The binder covered a mixed surface on an ASCH domain-containing protein from Flavobacteriales: strands carrying both aromatic and charged side chains, the loops beside them, and a helical stretch bearing two lysines.

Target sequence: MKVLTLQIKRHFLEQILSGEKTDEFRDILPKNEKKYCKIVLHEDDNTYEVTEVVKYDAIRFFNGYKTDRPEVLIEIKNAFVDFEVDEEGVIEWEMEDGTIYPICCMVYQLGKVLERKNI

Starting sequence of the 64-residue minibinder: MRNYDYSAVTAEDIYKGFGIEMTPKEFVAFYVLVVELNDAGLSEEEIIKIGRKYLEELKKKKEQ

The predicted pose of the binder on its target:
Amino acid sequence: MKVLTLQIKRHFLEQILSGEKTDEFRDILPKNEKKYCKIVLHEDDNTYEVTEVVKYDAIRFFNGYKTDRPEVLIEIKNAFVDFEVDEEGVIEWEMEDGTIYPICCMVYQLGKVLERKNI
Amino acid sequence: MRNYDYSAVTAEDIYKGFGIEMTPKEFVAFYVLVVELNDAGLSEEEIIKIGRKYLEELKKKKEQ
């Protein structure tokens, strides 16, 4: 089983456990892209393609850094990249080094709670 | 930037009330810093300290 480990604020973790929060979002940036996916720019029509999504079976959420920190292991039902778009296409940001990169995030659709500790 | 993302919430918490106006490029650089610190495994306390120091230096540069 391949597990993605993430920090989360306590109230969002509580929303996951209550069922109010069914999706988890993580912004994708050039240095963390490999952790989540592979994005290719097609220069001929200036479109982005997601050619790979890294397969995680579950997320292990931690709240904090203490030995007795809240911890929840939860199933991933589905994962995909969501791009920010406007009338002109995918919205982009300019990095400090001048690199142009699409504004996008990983979306993890959450399933069953598999384990919970200290919460 | 999504308000459910740990780094997005952390970044907002750091700069909220700080009294600095950032261009989009300056904000992206600050946000990228917060994301990279979290990816490196730094604690929330460490991220807040470094982030606040970063904004202090940026504010000084803008006031020159």
């Amino acid at each position: 089983m391949k597990v993605l480990t993430l920090q989360i604020k306590r109230h969002f973790l509580e929303q996951i456990l209550s069922g109010e929060k069914t999706d988890e979002f993580r912004d994708i940036l050039p240095k963390n892209e490999k952790k989540y996916c592979k994005i290719v720019l097609h220069e001929d029509d200036n479109t982005y393609e997601v050619t790979e999504v890294v397969k995680y079976d579950a997320i292990r959420f931690f709240n904090g850094y203490k030995t007795d920190r809240p911890e929840v292991l939860i199933e991933i039902k589905n994962a995909f990249v969501d791009f920010e778009v406007d009338e002109e296409g995918v919205i982009e940001w300019e990095m400090e080094d001048g690199t142009i990169y699409p504004i996008c995030c990983m979306v993890y659709q959450l399933g069953k709670v598999l384990e919970r500790k200290n919460i | 930037m999504r308000n459910y993302d740990y780094s997005a919430v952390t970044a907002e918490d750091i700069y909220k009330g700080f009294g600095i106006e950032m261009t989009p490029k300056e904000f992206v650089a600050f946000y990228v810093l917060v994301v990279e610190l979290n990816d490196a495994g730094l604690s929330e306390e460490e991220i807040i300290k470094i982030g606040r120091k970063y904004l202090e230096e940026l504010k000084k540069k803008k006031e020159q």

At the outset, the binder's N-terminal loop lay across the target's Lys9, Phe12, Phe25 and Arg26, while its second helix ran from the target's Trp93 and Met95 toward Lys31 and Lys35. All structures and binding outcomes here were computed, not measured. Each mutant was made from the parent sequence, meaning the best design up to that point.

## Y31F in the second helix

With Y31F, the binder was predicted to bind the target more tightly. Its Tyr31 had rested against the target's Asp27 and Trp93 and hydrogen-bonded to Asp27. Phenylalanine, lacking the hydroxyl, gave up that bond but kept both neighbors and also reached the target's Leu29, suggesting that a plain hydrophobic ring suited this spot.

The binder also shifted. Its Tyr6 left target residues 7 to 9 for Phe25, its Ser7 met Ile8, and its Asp5 gained a backbone hydrogen bond with Lys21, so the benefit may have extended beyond the ring. This mutant became the parent sequence.

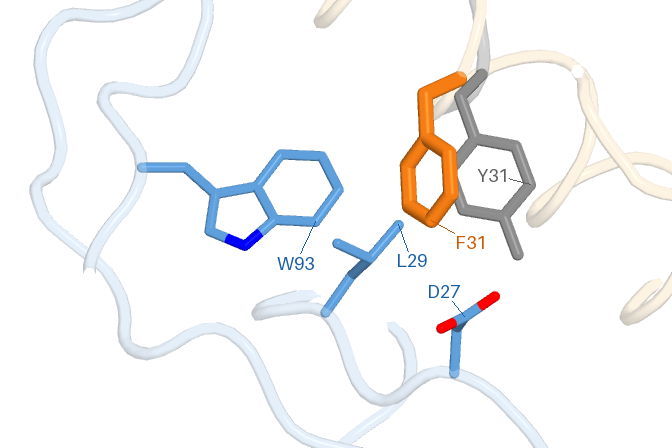
Y31F, with the old side chain in gray, the new one in orange, and the target's Asp27, Leu29 and Trp93 in blue. The close-ups each come from a single predicted structure, whose polar contacts are dashed; the discussion ignores those that don't recur across predictions.

## V35H in the second helix

The computed affinity of V35H came out far behind that of the parent sequence. The binder's Val35 had nestled against the target's Asp27 and Leu29, and with histidine there the complex could not be modelled reliably. A larger, more polar ring probably fitted poorly beside the leucine.

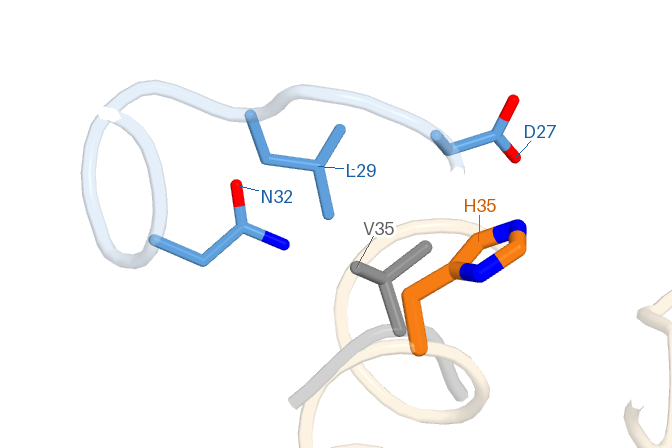
V35H with the target's Asp27, Leu29 and Asn32.

## D39E in the second helix

The D39E mutant showed poorer predicted binding. The binder's Asp39 had formed a hydrogen bond with the target's Asn32 and a salt bridge with Lys35. Glutamate, one carbon longer, kept both and added a hydrogen bond to the target's Tyr36. Elsewhere, binder Val9 met target Lys9, and binder Val35 lost touch with target Asp27. These contacts did not readily explain the decline.

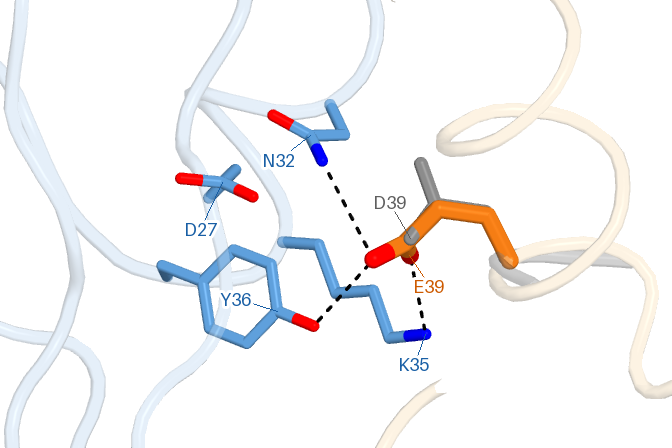
D39E among the target's Asp27, Asn32, Lys35 and Tyr36.

## L42Y in the loop after the second helix

The L42Y mutant was about the same as the parent sequence in modelled binding. The binder's Leu42 had hydrogen-bonded through its backbone to the target's Tyr65, whereas tyrosine only grazed Gln7 and Tyr65. Binder Val9 again picked up target Lys9. The new ring seemed to find little to hold, and the swap was not kept.

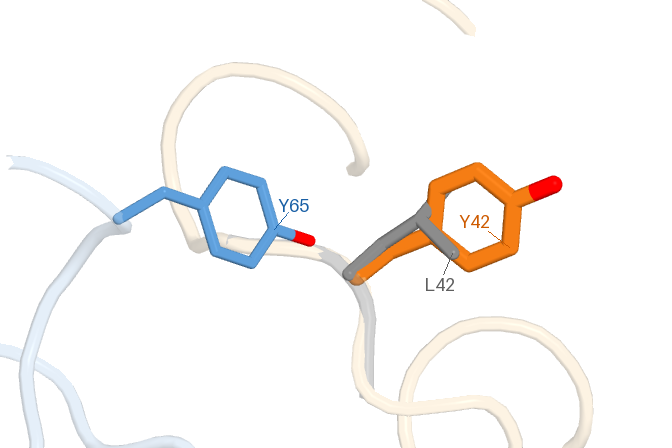
L42Y beside the target's Tyr65.

## D13S in the first helix

D13S was likely a major setback, according to the prediction. The binder's Asp13 had formed a salt bridge with the target's Lys9. Neutral serine could not replace that charge pairing, which may be why no dependable binding arrangement emerged.

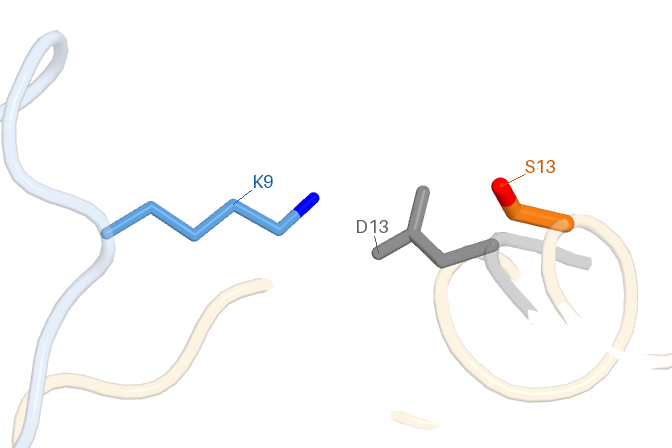
D13S laid onto the parent's pose, near the target's Lys9.

## A8E in the N-terminal loop

With A8E, the binder appeared in the model to hold the target more tightly. Its Ala8 had simply touched the target's Arg26; glutamate kept that contact and added a salt bridge to it. The attraction apparently outweighed the nearby negative charge of the target's Asp27, along with the loss of binder Asp5's bond to Lys21 and binder Val35's contact with Asp27. The parent sequence now carried A8E/Y31F.

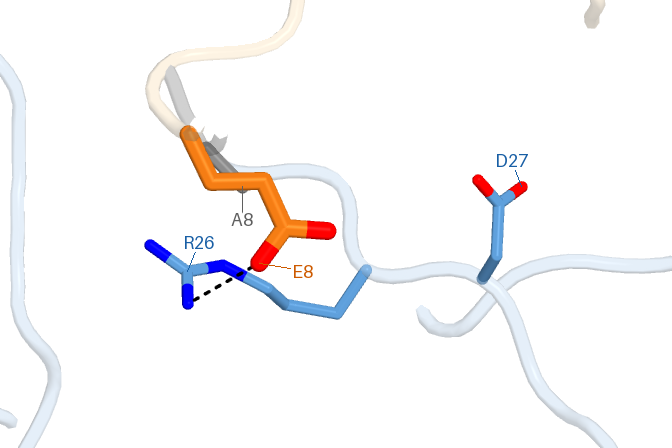
A8E with the target's Arg26 and Asp27.

## S7Y in the N-terminal loop

Set against the new parent sequence, the predicted affinity of S7Y fell far behind. The binder's Ser7 had tucked against the target's Ile8 and Phe12, paired backbone to backbone with Lys9, and hydrogen-bonded to Glu24 and Arg26. The mutant could not be placed with confidence, plausibly because a niche that fitted serine had no room for an aromatic ring.

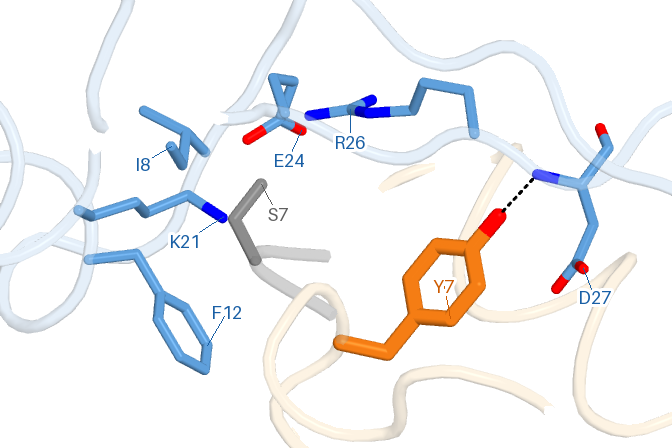
S7Y among the target's Ile8, Phe12, Lys21, Glu24, Arg26 and Asp27.

## F27N in the second helix

The F27N mutant showed weaker computed binding. The binder's Phe27 had only brushed the target's Trp93, and asparagine made no lasting contact, though binder Leu42 gained a backbone hydrogen bond to target Gln7. With so little interface lost, the phenylalanine may have mattered more for the binder's own fold.

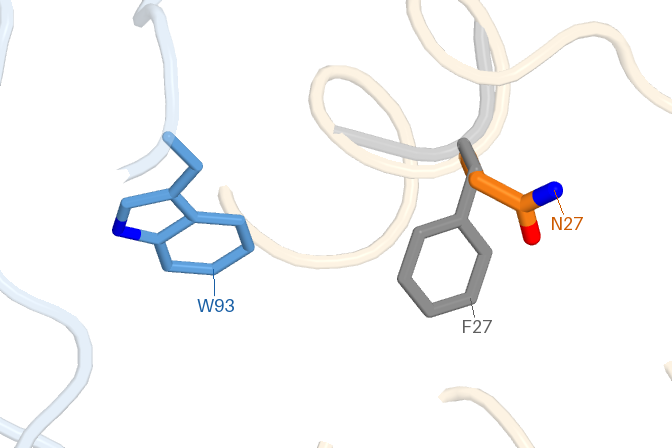
F27N near the target's Trp93.

## V28K in the second helix

The V28K mutant was predicted to be a much weaker binder than the parent sequence. The binder's Val28 had leaned on the target's Met95, and lysine left the model without a trustworthy complex. Putting a long, charged side chain into a hydrophobic contact was the probable cost.

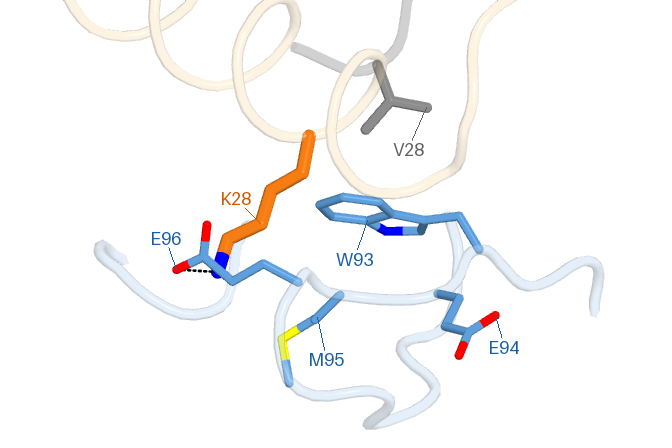
V28K with the target's Trp93, Glu94, Met95 and Glu96.

## E44D in the third helix

E44D was likely a step backward for modelled affinity. In the parent sequence, Glu44 only skimmed the target's Lys9. The shorter aspartate kept the charge and made glancing contacts with the target's Gln7, Lys9 and Asn63, while binder Leu42 gained a backbone hydrogen bond to Gln7. None of this clearly accounted for the result.

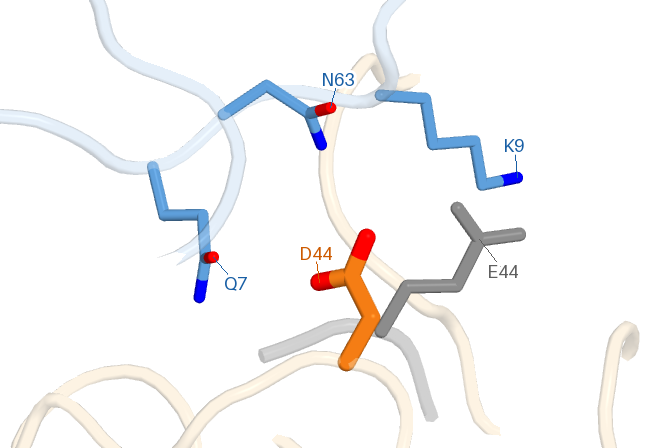
E44D near the target's Gln7, Lys9 and Asn63.

## S7K in the N-terminal loop

With S7K, the binder was expected to bind far less tightly. Lysine kept a backbone hydrogen bond to the target's Lys9 and formed a salt bridge with Asp27, but surrendered serine's contacts with Ile8, Phe12, Glu24 and Arg26.

The binder shifted, bringing its Asp5 into a salt bridge with the target's Lys21 but also near the like-charged Glu24. Its Tyr4 lost a hydrogen bond to target Asp82, and its Tyr6 and Glu8 no longer packed against Phe25 and Arg26, respectively. As with tyrosine, the side chain seemed too large for serine's niche.

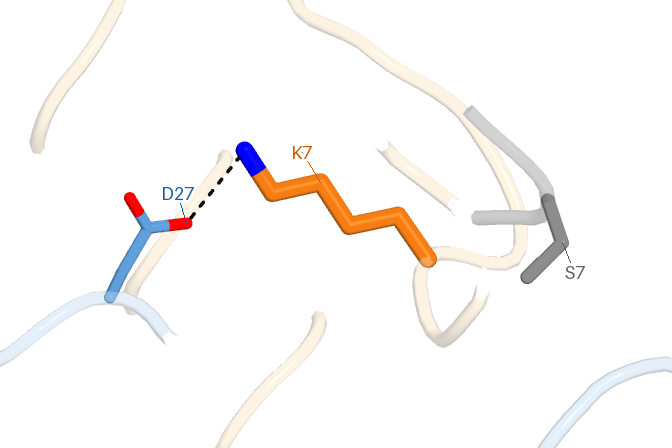
S7K and the target's Asp27, with the old binder laid onto the new pose.

## D5G in the N-terminal loop

The computed affinity of D5G trailed the parent sequence by a wide margin. The binder's Asp5 had lain against the target's Phe12, whereas glycine made a backbone hydrogen bond to Lys21. Next door, binder Tyr4 lost its hold on the target's Asp82 and Cys105. Glycine's flexibility may have loosened this stretch of loop.

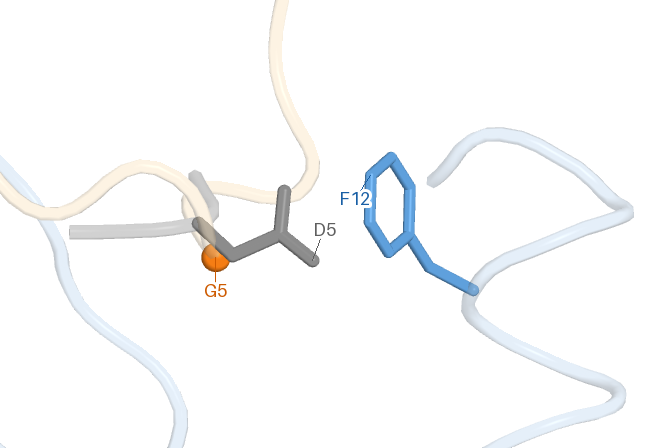
D5G beside the target's Phe12.

## D13L in the first helix

The D13L mutant showed much poorer predicted binding. Leucine removed the charge that had paired the binder's Asp13 with the target's Lys9, and the binder's placement became uncertain. A small polar replacement and a hydrophobic one had now both fared badly, pointing to the salt bridge as the feature that mattered.

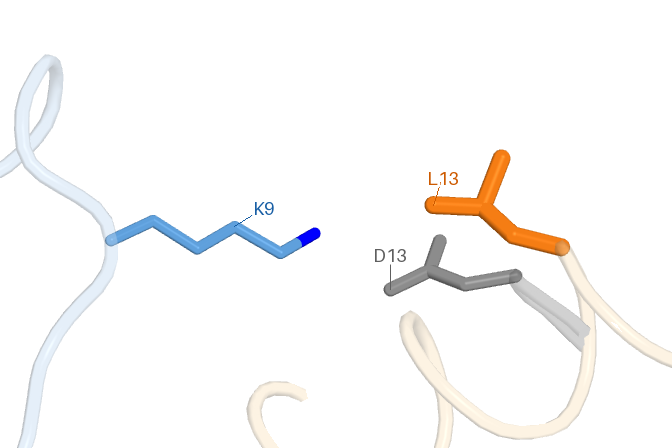
D13L laid onto the parent's pose, with the target's Lys9.

## G41Y in the loop after the second helix

The G41Y mutant was, by computation, a far weaker binder than the parent sequence. The binder's Gly41 had made a backbone hydrogen bond to the target's Tyr65, and no convincing complex was found with tyrosine. Glycine permits tight turns and close approaches, and a bulky ring could have prevented either.

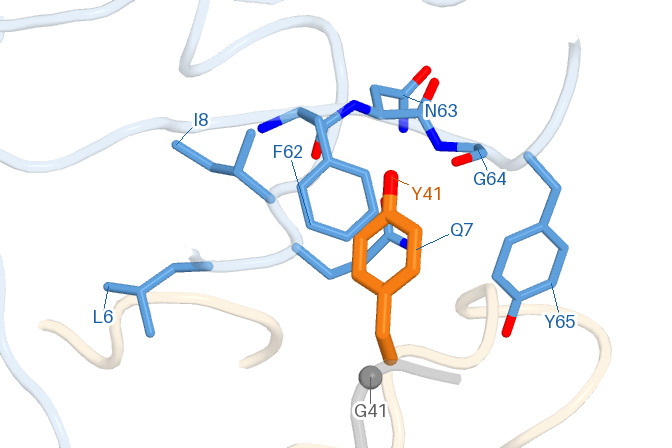
G41Y laid onto the parent's pose, among target residues including Gln7, Asn63, Gly64 and Tyr65.

## L42V in the loop after the second helix

L42V was likely a large setback for predicted binding. In this parent sequence, Leu42 made only faint contact with the target's Gln7 and Tyr65, and valine did the same, leaving the drop unexplained by contacts. Since tyrosine had been tolerated in an earlier parent, valine's branching next to the backbone may have strained the loop.

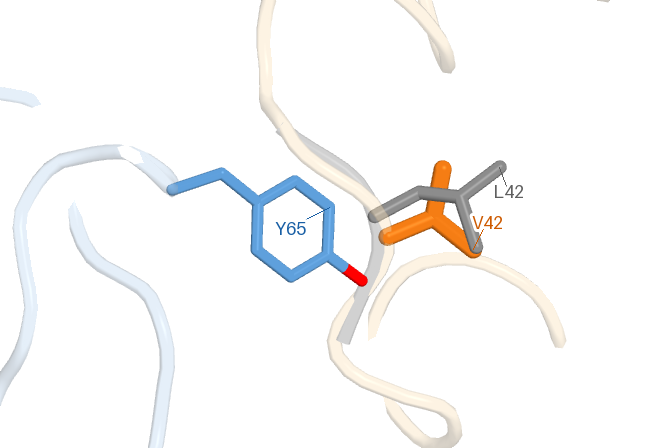
L42V beside the target's Tyr65.

## F27L in the second helix

With F27L, the modelled binder held the target much less tightly. Leucine lost the light touch between the binder's Phe27 and the target's Trp93, as asparagine had. Hydrophobicity alone seemed insufficient here, although the contacts did not reveal why the penalty was so large.

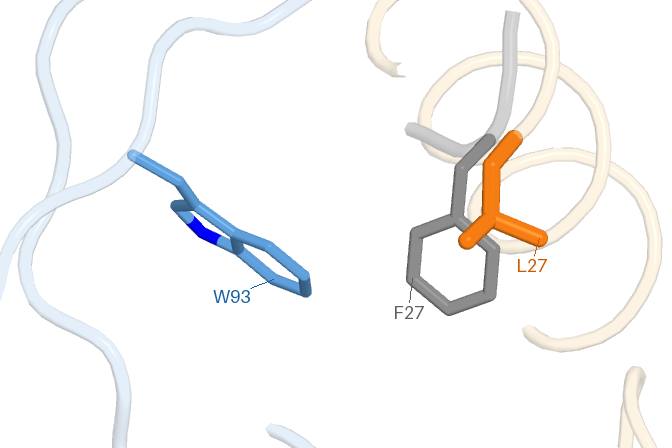
F27L near the target's Trp93.

## What this target wants from a binder

The best design was A8E/Y31F, predicted to bind far better than the starting sequence, with a confidently modelled interface.

Final sequence: MRNYDYSEVTAEDIYKGFGIEMTPKEFVAFFVLVVELNDAGLSEEEIIKIGRKYLEELKKKKEQ

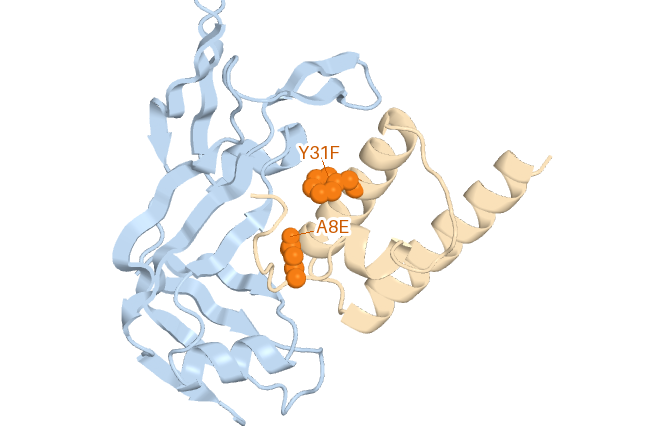
The final complex, with the target in pale blue, the binder in pale orange, and the A8E/Y31F side chains as orange spheres.

Near the binder's N-terminus, the predictions favored a small hydrogen-bonding serine at position 7, facing the target's Glu24 and Arg26, and acidic side chains at 8 and 13 to pair with Arg26 and Lys9. The binder's Tyr4 and Tyr6 covered the target's Phe25, and its Asp5 lay against Phe12.

Along the second helix, they favored compact hydrophobic residues at 28 and 35 against the target's Met95 and Leu29, and phenylalanine at 27 and 31 near Trp93. The binder's Glu36 and Asp39 met the target's Lys31 and Lys35, with the shorter acid preferred at 39, and its Gly41 offered a backbone bond to Tyr65.

The changes to avoid, on these predictions, were bulk at binder positions 7 and 41, large polar or charged side chains at 28 and 35, glycine at 5, and loss of the charge at 13. Even lightly contacting positions called for care: replacing Phe27, or putting valine at 42 or aspartate at 44, lowered the expected affinity.